Side-chain changes in a nanobody against a PadR domain

A valine sat exposed on one helix of the target, a hydrophobic spot among acidic residues and serines. The target was a transcription regulator PadR N-terminal domain-containing protein from Halobacteria, and the binder was a nanobody. All structures and outcomes here were predicted by a model, and none was verified by measurement.

Target sequence: MEDLNAFQRDLLYVNESVGEASGLEIKDVLDSHYDEEIDTSRLYPNLDELVDRGLIDKGSIDGRTNSYTLSEEGHQALAARREWEESLKPTD

Starting nanobody: QVQLVESGGGVVQPGRSLRLSCAASGFTIEYVPTGWYRQAPGKQRELVASISGFGRSTNYADSVKGRFTISRDNSKNTMYLQMNSLKPEDTAVYYCAKFLEYDGSSSPIYWGQGTQVTVSS

This is the structural model for those sequences.
């Protein structure tokens, strides 16, 4: 988590929200969030890096479409991130 | 854990209406393509209606156009199928589904348990 860039972190949060999904479905959510079209040439290498790091599991359906699902490690990493974010809140 | 739970099925007379509900958990229904399939006795499961992520597009089987309406209530994480002017040929088990492809072109990756709709006099 600490060595991920902001785009990679956004990918984890989106994948958590949509569950098992194709790269195009993840892209659709990011396009809406950024209010711009994300290049697939940016999207897929970053998804594959998250797969290589063990944070996303890659699968397929019908042997034609790759699917992406947040791994157990990915869920734990986001939970830790949320806890850290909570610890940074001002406590007036 | 993804779960899809259908409800609202029943026995109705021709020409009447029913509204089916699909409560989703484990994912945010607003962001993903979902839809309704049905399976009549002795027939293959067929797509009835689908709705894209963010509700941008809807699709209907020709046999139900003008009679059925798909919708979602994102605040309840629930999808609906309003079925008007029901006919005996609409008799089937109705399933809600989550698609992998946002346009519904591939097989769904999750299905509910189904709810029976029977249209008979």
């Amino acid at each position: 988590m600490e060595d991920l860039n902001a785009f990679q972190r956004d990918l984890l949060y989106v994948n958590e929200s949509v569950g098992e999904a194709s790269g195009l479905e993840i892209k659709d959510v990011l396009d809406s969030h950024y209010d711009e079209e994300i290049d697939t040439s940016r999207l897929y290498p970053n998804l594959d890096e998250l797969v290589d790091r063990g944070l996303i599991d890659k699968g397929s359906i019908d042997g034609r479409t790759n699917s992406y699902t947040l791994s157990e490690e990915g869920h734990q990493a986001l939970a830790a991130r949320r806890e850290w974010e909570e610890s940074l809140k001002p406590t007036d | 854990q993804v779960q899809l739970v259908e409800s609202g099925g029943g026995v109705v007379q021709p020409g009447r209406s029913l509204r089916l509900s699909c409560a989703a958990s484990g994912f945010t229904i607003e962001y993903v393509p979902t839809g309704w399939y049905r399976q009549a006795p002795g027939k293959q499961r067929e797509l009835v209606a689908s709705i894209s992520g963010f509700g941008r597009s809807t699709n209907y089987a020709d046999s139900v156009k003008g009679r059925f309406t798909i919708s979602r209530d994102n605040s309840k994480n629930t999808m609906y199928l309003q079925m008007n002017s029901l006919k005996p040929e609409d008799t089937a088990v109705y399933y809600c589904a989550k698609f992998l492809e946002y346009d519904g072109s591939s097989s769904p990756i999750y299905w509910g348990q189904g709810t029976q709709v029977t249209v008979s006099s």

Numbering ran sequentially along each chain, not by an antibody scheme, and residues are the nanobody's unless assigned to the target. Each design was made from, and compared with, the working design, meaning the best so far.

The first design carried Y31D+L100H+S105G. Tyr31 in CDR1 had rested against target Ser17, Val18 and Val29. In CDR3, Leu100 had nestled among target Ala21, Ser22, Ile61, Thr65 and Ser67, while Ser105 grazed target Arg64. The mutations appeared to compromise predicted binding. No reliable pose emerged, but polar replacements may have suited the two partly hydrophobic patches poorly.

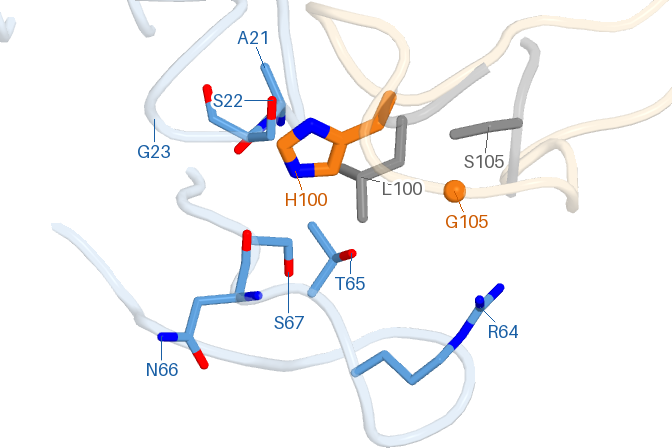
L100H and S105G laid onto the earlier pose near target Ala21 and Arg64, with old side chains gray, new ones orange and target residues blue. These views use one predicted model apiece and draw its polar contacts as dashes; the discussion ignores those that don't recur across predictions.

K98T+S107H+I109Y altered CDR3. Lys98 had hydrogen-bonded to the backbone of target Val18 and Glu20, the Ser107 backbone had bonded to target Asp62, and Ile109 had touched target Glu20. Predicted binding worsened. The complex was uncertain, though threonine was probably too short to replace lysine's bonds.

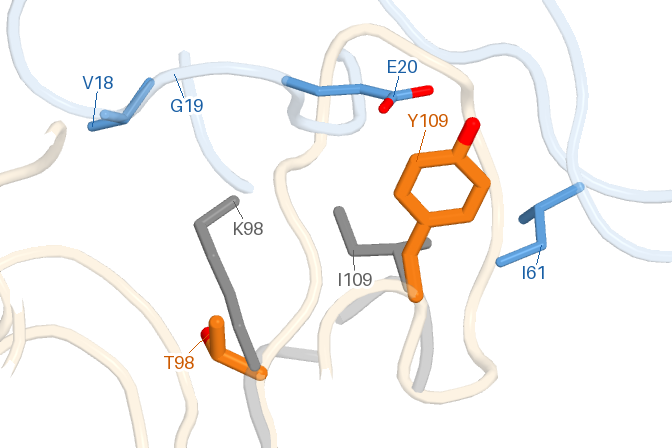
K98T and I109Y on the earlier pose, near target Val18 and Glu20.

P33A replaced a CDR1 proline that had leaned on target Glu25. In this variant, predicted recognition of the target improved, and it became the working design. Ala33 made no lasting contact, but Glu101 gained a hydrogen bond to target Ser22, and Tyr102 settled against target Glu25, adding a backbone hydrogen bond. Removing proline may have let CDR3 approach more closely.

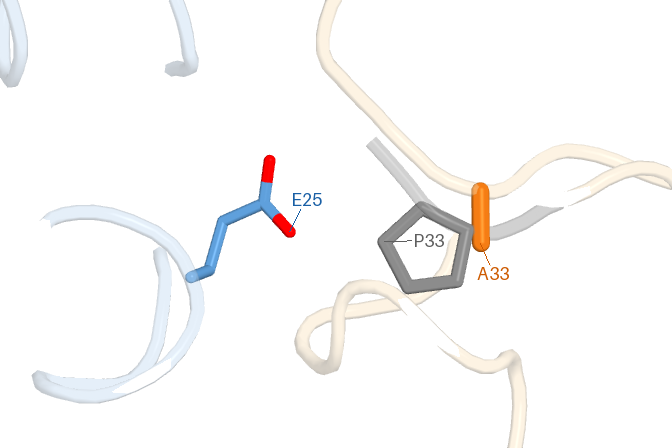
P33A beside target Glu25.

G26R+R56K+Y110W spanned all three loops. Gly26 had brushed target Glu16, Arg56 had formed a salt bridge with target Asp28, and Tyr110 had lain against target Glu20. The mutations made computed binding weaker, with no dependable pose. Lysine kept the charge but perhaps lacked arginine's reach and pairing geometry.

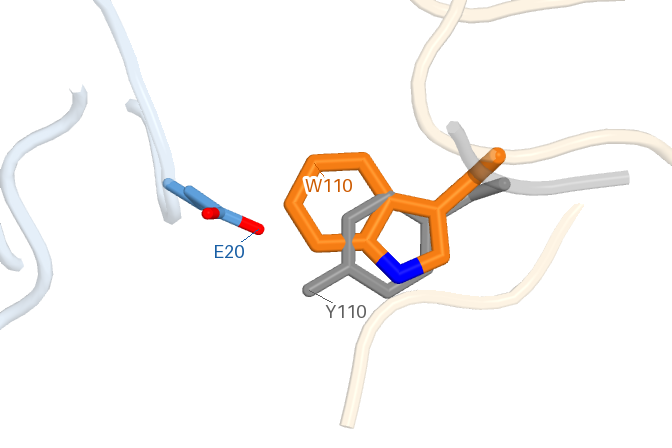
Y110W beside target Glu20.

F54L changed the CDR2 phenylalanine that had covered target Val29 and Ser32. The prediction was a large impairment. The variant could not be placed reliably, but this single mutation suggested that hydrophobicity was not enough, and that the helix surface suited a broad, flat ring.

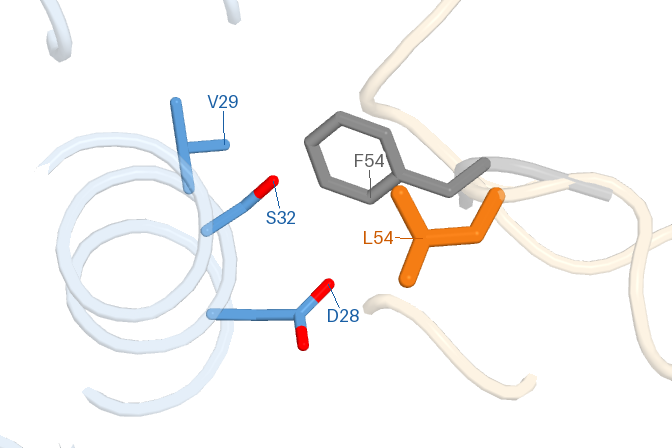
F54L on the earlier pose, near target Val29 and Ser32.

F27H+V32H+R56N replaced two CDR1 residues touching target Val18, along with the arginine paired with target Asp28. Modelled engagement faded sharply, leaving no clear pose. Losing both nonpolar cover for the valine and the salt bridge was a plausible cause.

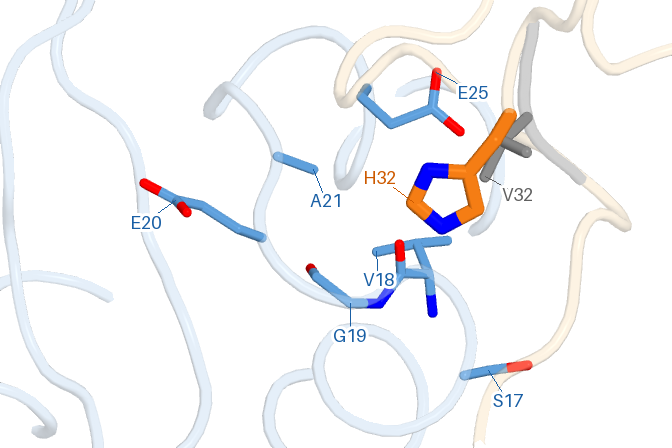
V32H on the earlier pose, near target Val18 and Glu25.

Y31H+V32W+F54N changed residues that had together covered target Ser17, Val18, Val29 and Ser32. In the model, it appeared to compromise binding severely. The geometry was unresolved, but the smaller polar residues may have exposed the valines, and tryptophan may have crowded its neighbours.

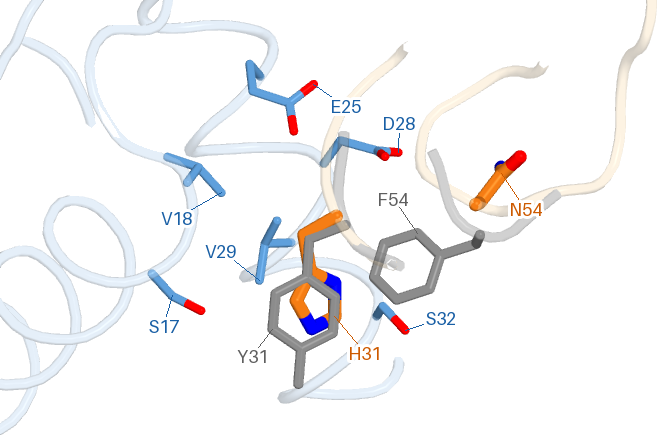
Y31H and F54N on the earlier pose, near target Ser17, Val29 and Ser32.

T28N+F54K+Y102R changed Phe54 and two hydrogen-bonding residues. Thr28 had held target Ser17, partly backbone to backbone, and Tyr102 had bonded to target Glu25 and touched target Asp28. Predicted binding worsened greatly, without a trustworthy pose. Positive charge near an acidic helix apparently could not make up for the lost side chains.

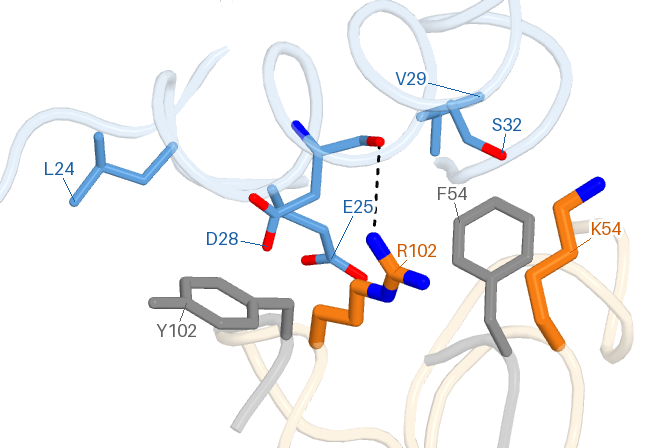
Y102R and F54K near target Glu25, Asp28 and Val29.

F54G+L100I+Y102L removed the same two rings and reshaped Leu100, which had contacted target Ala21 and Ile61 and shared a backbone bond with target Ser22. Computed recognition was far poorer than in the working design. No firm pose resulted, and the loss of aromatic surface could have masked any effect of isoleucine.

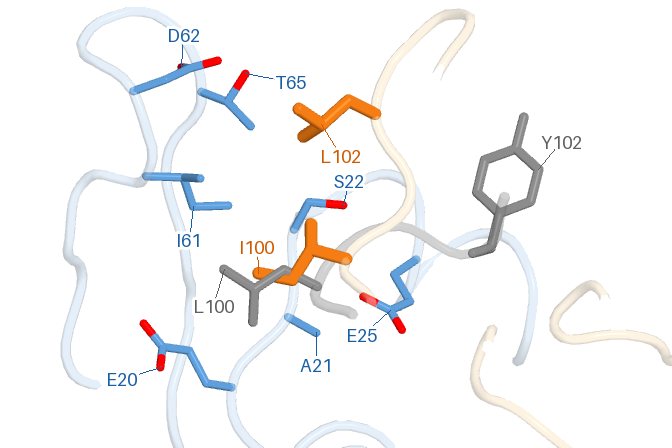
L100I and Y102L near target Ala21, Glu25 and Ile61.

Y31I+L100Y+Y110K exchanged the tyrosine on target Ser17 and Val29, the leucine on target Ala21 and Ile61, and the tyrosine on target Glu20. It made predicted binding much weaker. Placement was uncertain, though Tyr100 may have been too bulky for the leucine's niche.

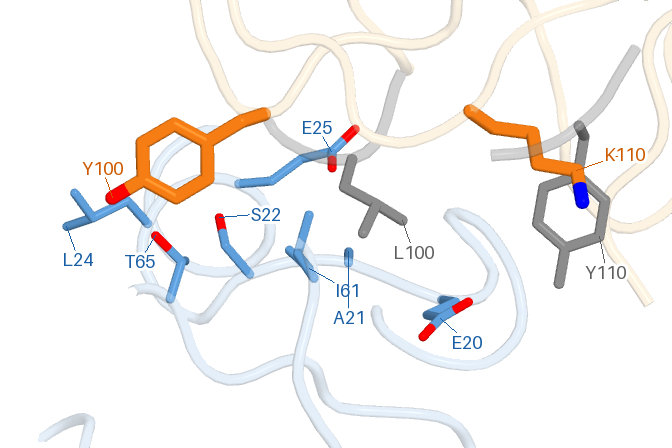
L100Y and Y110K near target Glu20, Ala21 and Ile61.

F27Y+F54I+L100K altered hydrophobic contacts with target Val18, Val29 and Ile61, respectively. Severe impairment was the computed outcome, with no settled pose. Losing the CDR2 ring and putting a charge into a nonpolar niche were both possible costs.

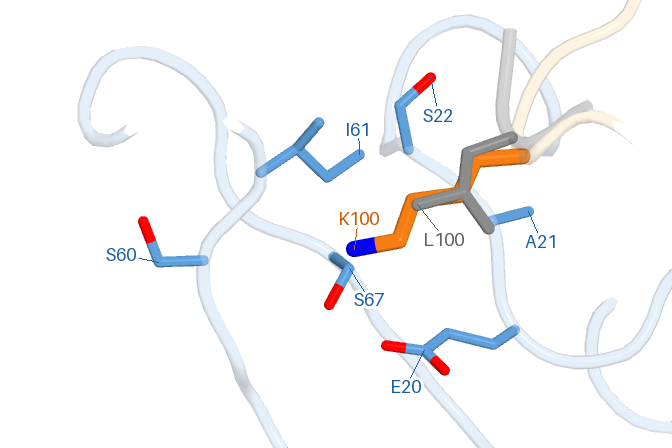
L100K on the earlier pose, near target Ala21 and Ile61.

G26R+F54H+R56T changed the glycine near target Glu16 and the CDR2 pair facing target Asp28, Val29 and Ser32. Predicted engagement fell steeply. The new contacts could not be established, but histidine offered a smaller, more polar ring, and threonine could not form a salt bridge.

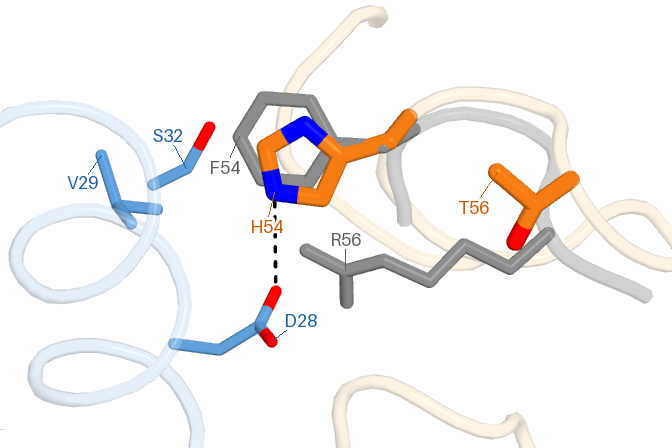
F54H and R56T near target Asp28, Val29 and Ser32.

F54K alone replaced the ring over target Val29 and Ser32. It appeared to compromise modelled binding badly, and no credible pose was found. As with leucine, the likely problem was the missing phenyl ring, despite the opposite charge available on target Asp28.

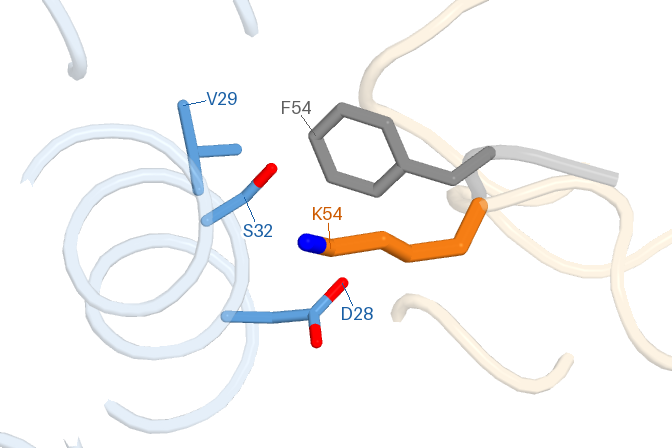
F54K on the earlier pose, near target Asp28 and Val29.

V32A+L100I+S105D changed the valine on target Val18, the leucine on target Ala21 and Ile61, and a serine with no stable partner. Predicted binding improved greatly, and this became the working design. Ala32 lost steady contact, Ile100 met target Ala21, Ser22, Ile61 and Ser67, and Asp105 formed a salt bridge with target Arg64. Glu101 traded its earlier bond for backbone hydrogen bonds to target Ser22 and Glu25, despite nearing the latter's like charge, while Tyr102 left target Glu25. CDR3 may have seated better, but no one mutation could take the credit.

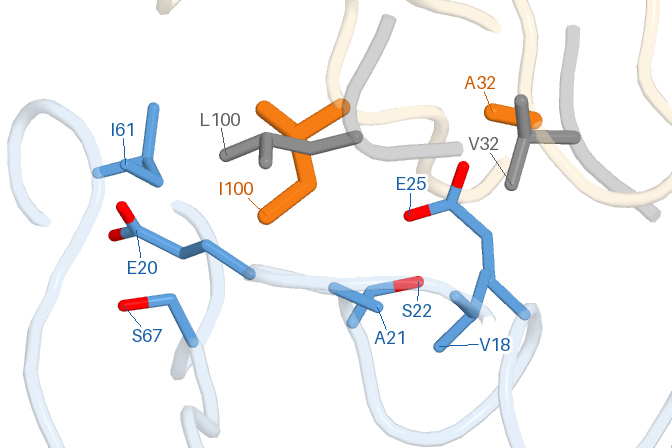
L100I and V32A near target Val18, Ala21 and Ile61.

A32V+I100L+D105G revisited that free alanine, the isoleucine beside target Ile61 and the aspartate paired with target Arg64. Modelled recognition was far poorer than in the working design. Val32 regained target Val18, but Leu100 touched only target Ala21 and Ile61. The salt bridge and Glu101's backbone bond to target Ser22 disappeared, suggesting that the loop had partly slipped back.

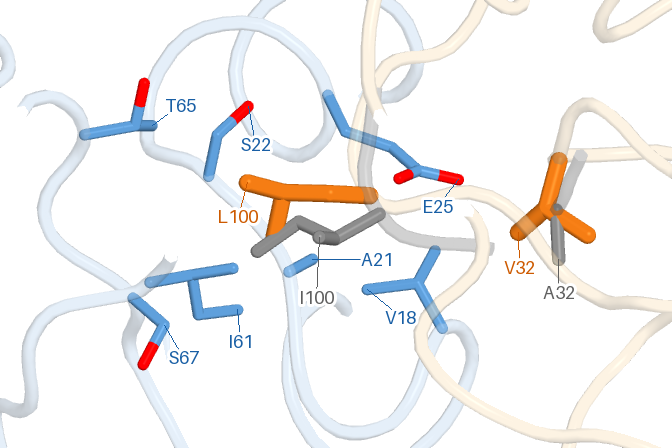
I100L and A32V near target Val18, Ala21 and Ile61.

I100L isolated the residue lying among target Ala21, Ser22, Ile61 and Ser67. It made predicted binding weaker. Leucine additionally reached target Glu20 and Thr65 and formed a backbone bond with target Ser22, yet Glu101 lost its backbone bonds to target Ser22 and Glu25. In this background, those bonds seemed to matter more than wider contact.

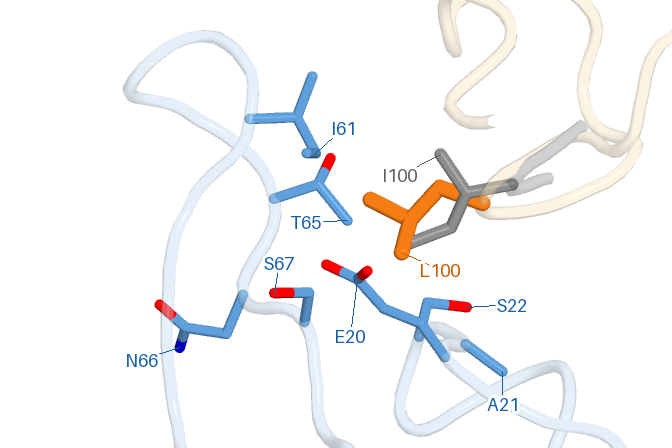
I100L near target Ser22, Ile61 and Thr65.

F99L+I100L+D105G combined that swap with changes to Phe99, which had skimmed target Glu25, and Asp105, the partner of target Arg64. The prediction was an improvement, and this became the working design. Leu99 and Leu100 kept their predecessors' contacts and Gly105 lost the salt bridge, so the contacts did not explain the gain. Glu101's backbone bonds survived, however, suggesting that leucine's effect at position 100 depended on its neighbours.

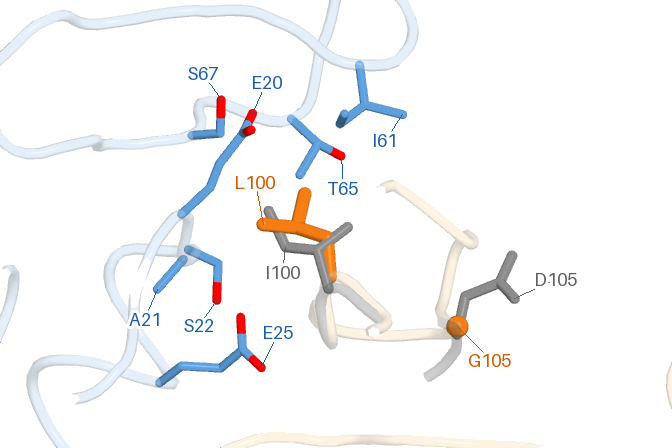
I100L and D105G, with target Ala21, Ser22 and Ile61.

K98R+L100T+Y102K altered the lysine bonded to the backbone of target Val18 and Glu20, the leucine beside target Ile61, and a tyrosine now resting on target Thr65. Computed engagement faded markedly, and the pose was indeterminate. Arginine may have fitted the backbone site poorly, while threonine offered less nonpolar surface.

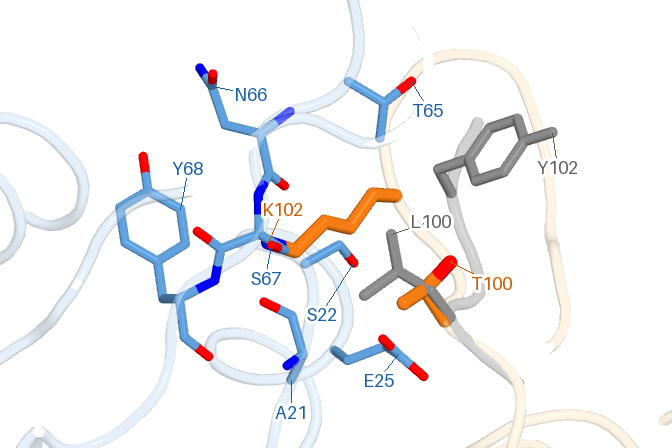
L100T and Y102K on the earlier pose, near target Ala21 and Thr65.

T28I+Y31F+A32L changed CDR1, where Thr28 had bonded to target Ser17, Tyr31 had covered target Ser17, Val18 and Val29, and Ala32 had grazed target Val18. It appeared neutral for predicted binding and was not carried forward. Ile28 kept the backbone bond while trading the hydroxyl's bond for packing, and Phe31 matched tyrosine's contacts. Leu32 reached target Val18 and Glu25, and Phe27 met target Val18, but Leu100 lost target Ser67. The gains and losses may have cancelled.

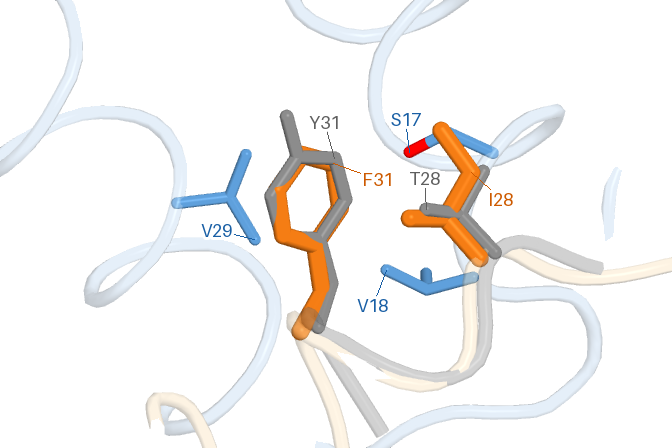
Y31F and T28I near target Ser17, Val18 and Val29.

The best design overall carried V32A+P33A+F99L+S105G relative to the start and was predicted to bind far better, with a confidently modelled interface.

Final nanobody: QVQLVESGGGVVQPGRSLRLSCAASGFTIEYAATGWYRQAPGKQRELVASISGFGRSTNYADSVKGRFTISRDNSKNTMYLQMNSLKPEDTAVYYCAKLLEYDGGSSPIYWGQGTQVTVSS

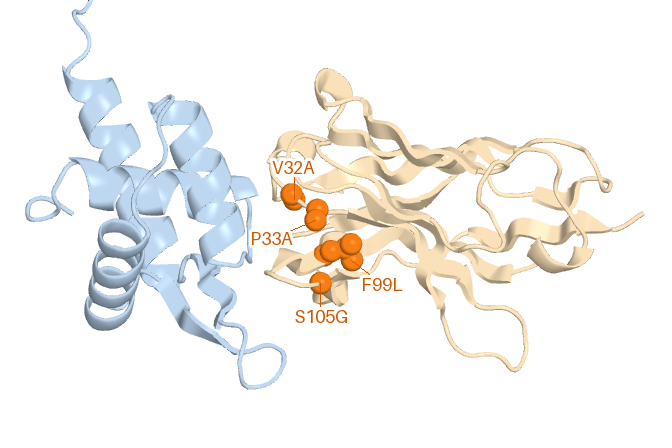
The final complex, with the target pale blue, the nanobody pale orange and side chains differing from the start as orange spheres.

The predictions favored aromatic cover for the target's exposed valines. Phe54 over target Val29 had the clearest support, since both single replacements fared far worse, while position 31 accepted tyrosine or, alongside other mutations, phenylalanine. Around these, the best design kept a backbone bond from position 28 to target Ser17, Arg56 paired with target Asp28, and Lys98 bonded to the backbone of target Val18 and Glu20, although none was tested alone.

In CDR3, the predictions favored leucine or isoleucine at position 100 against target Ala21 and Ile61, depending on nearby residues, with the Glu101 backbone bonded to target Ser22 and Glu25. Tyr102 on target Thr65, and Ile109 and Tyr110 at target Glu20, completed the interface. Alanine was preferred to proline at position 33, and the salt bridge to target Arg64 was dispensable. The changes to avoid were replacing Phe54 and combining mutations that put polar or charged groups on the hydrophobic patches, however inviting the target's acidic surface looked.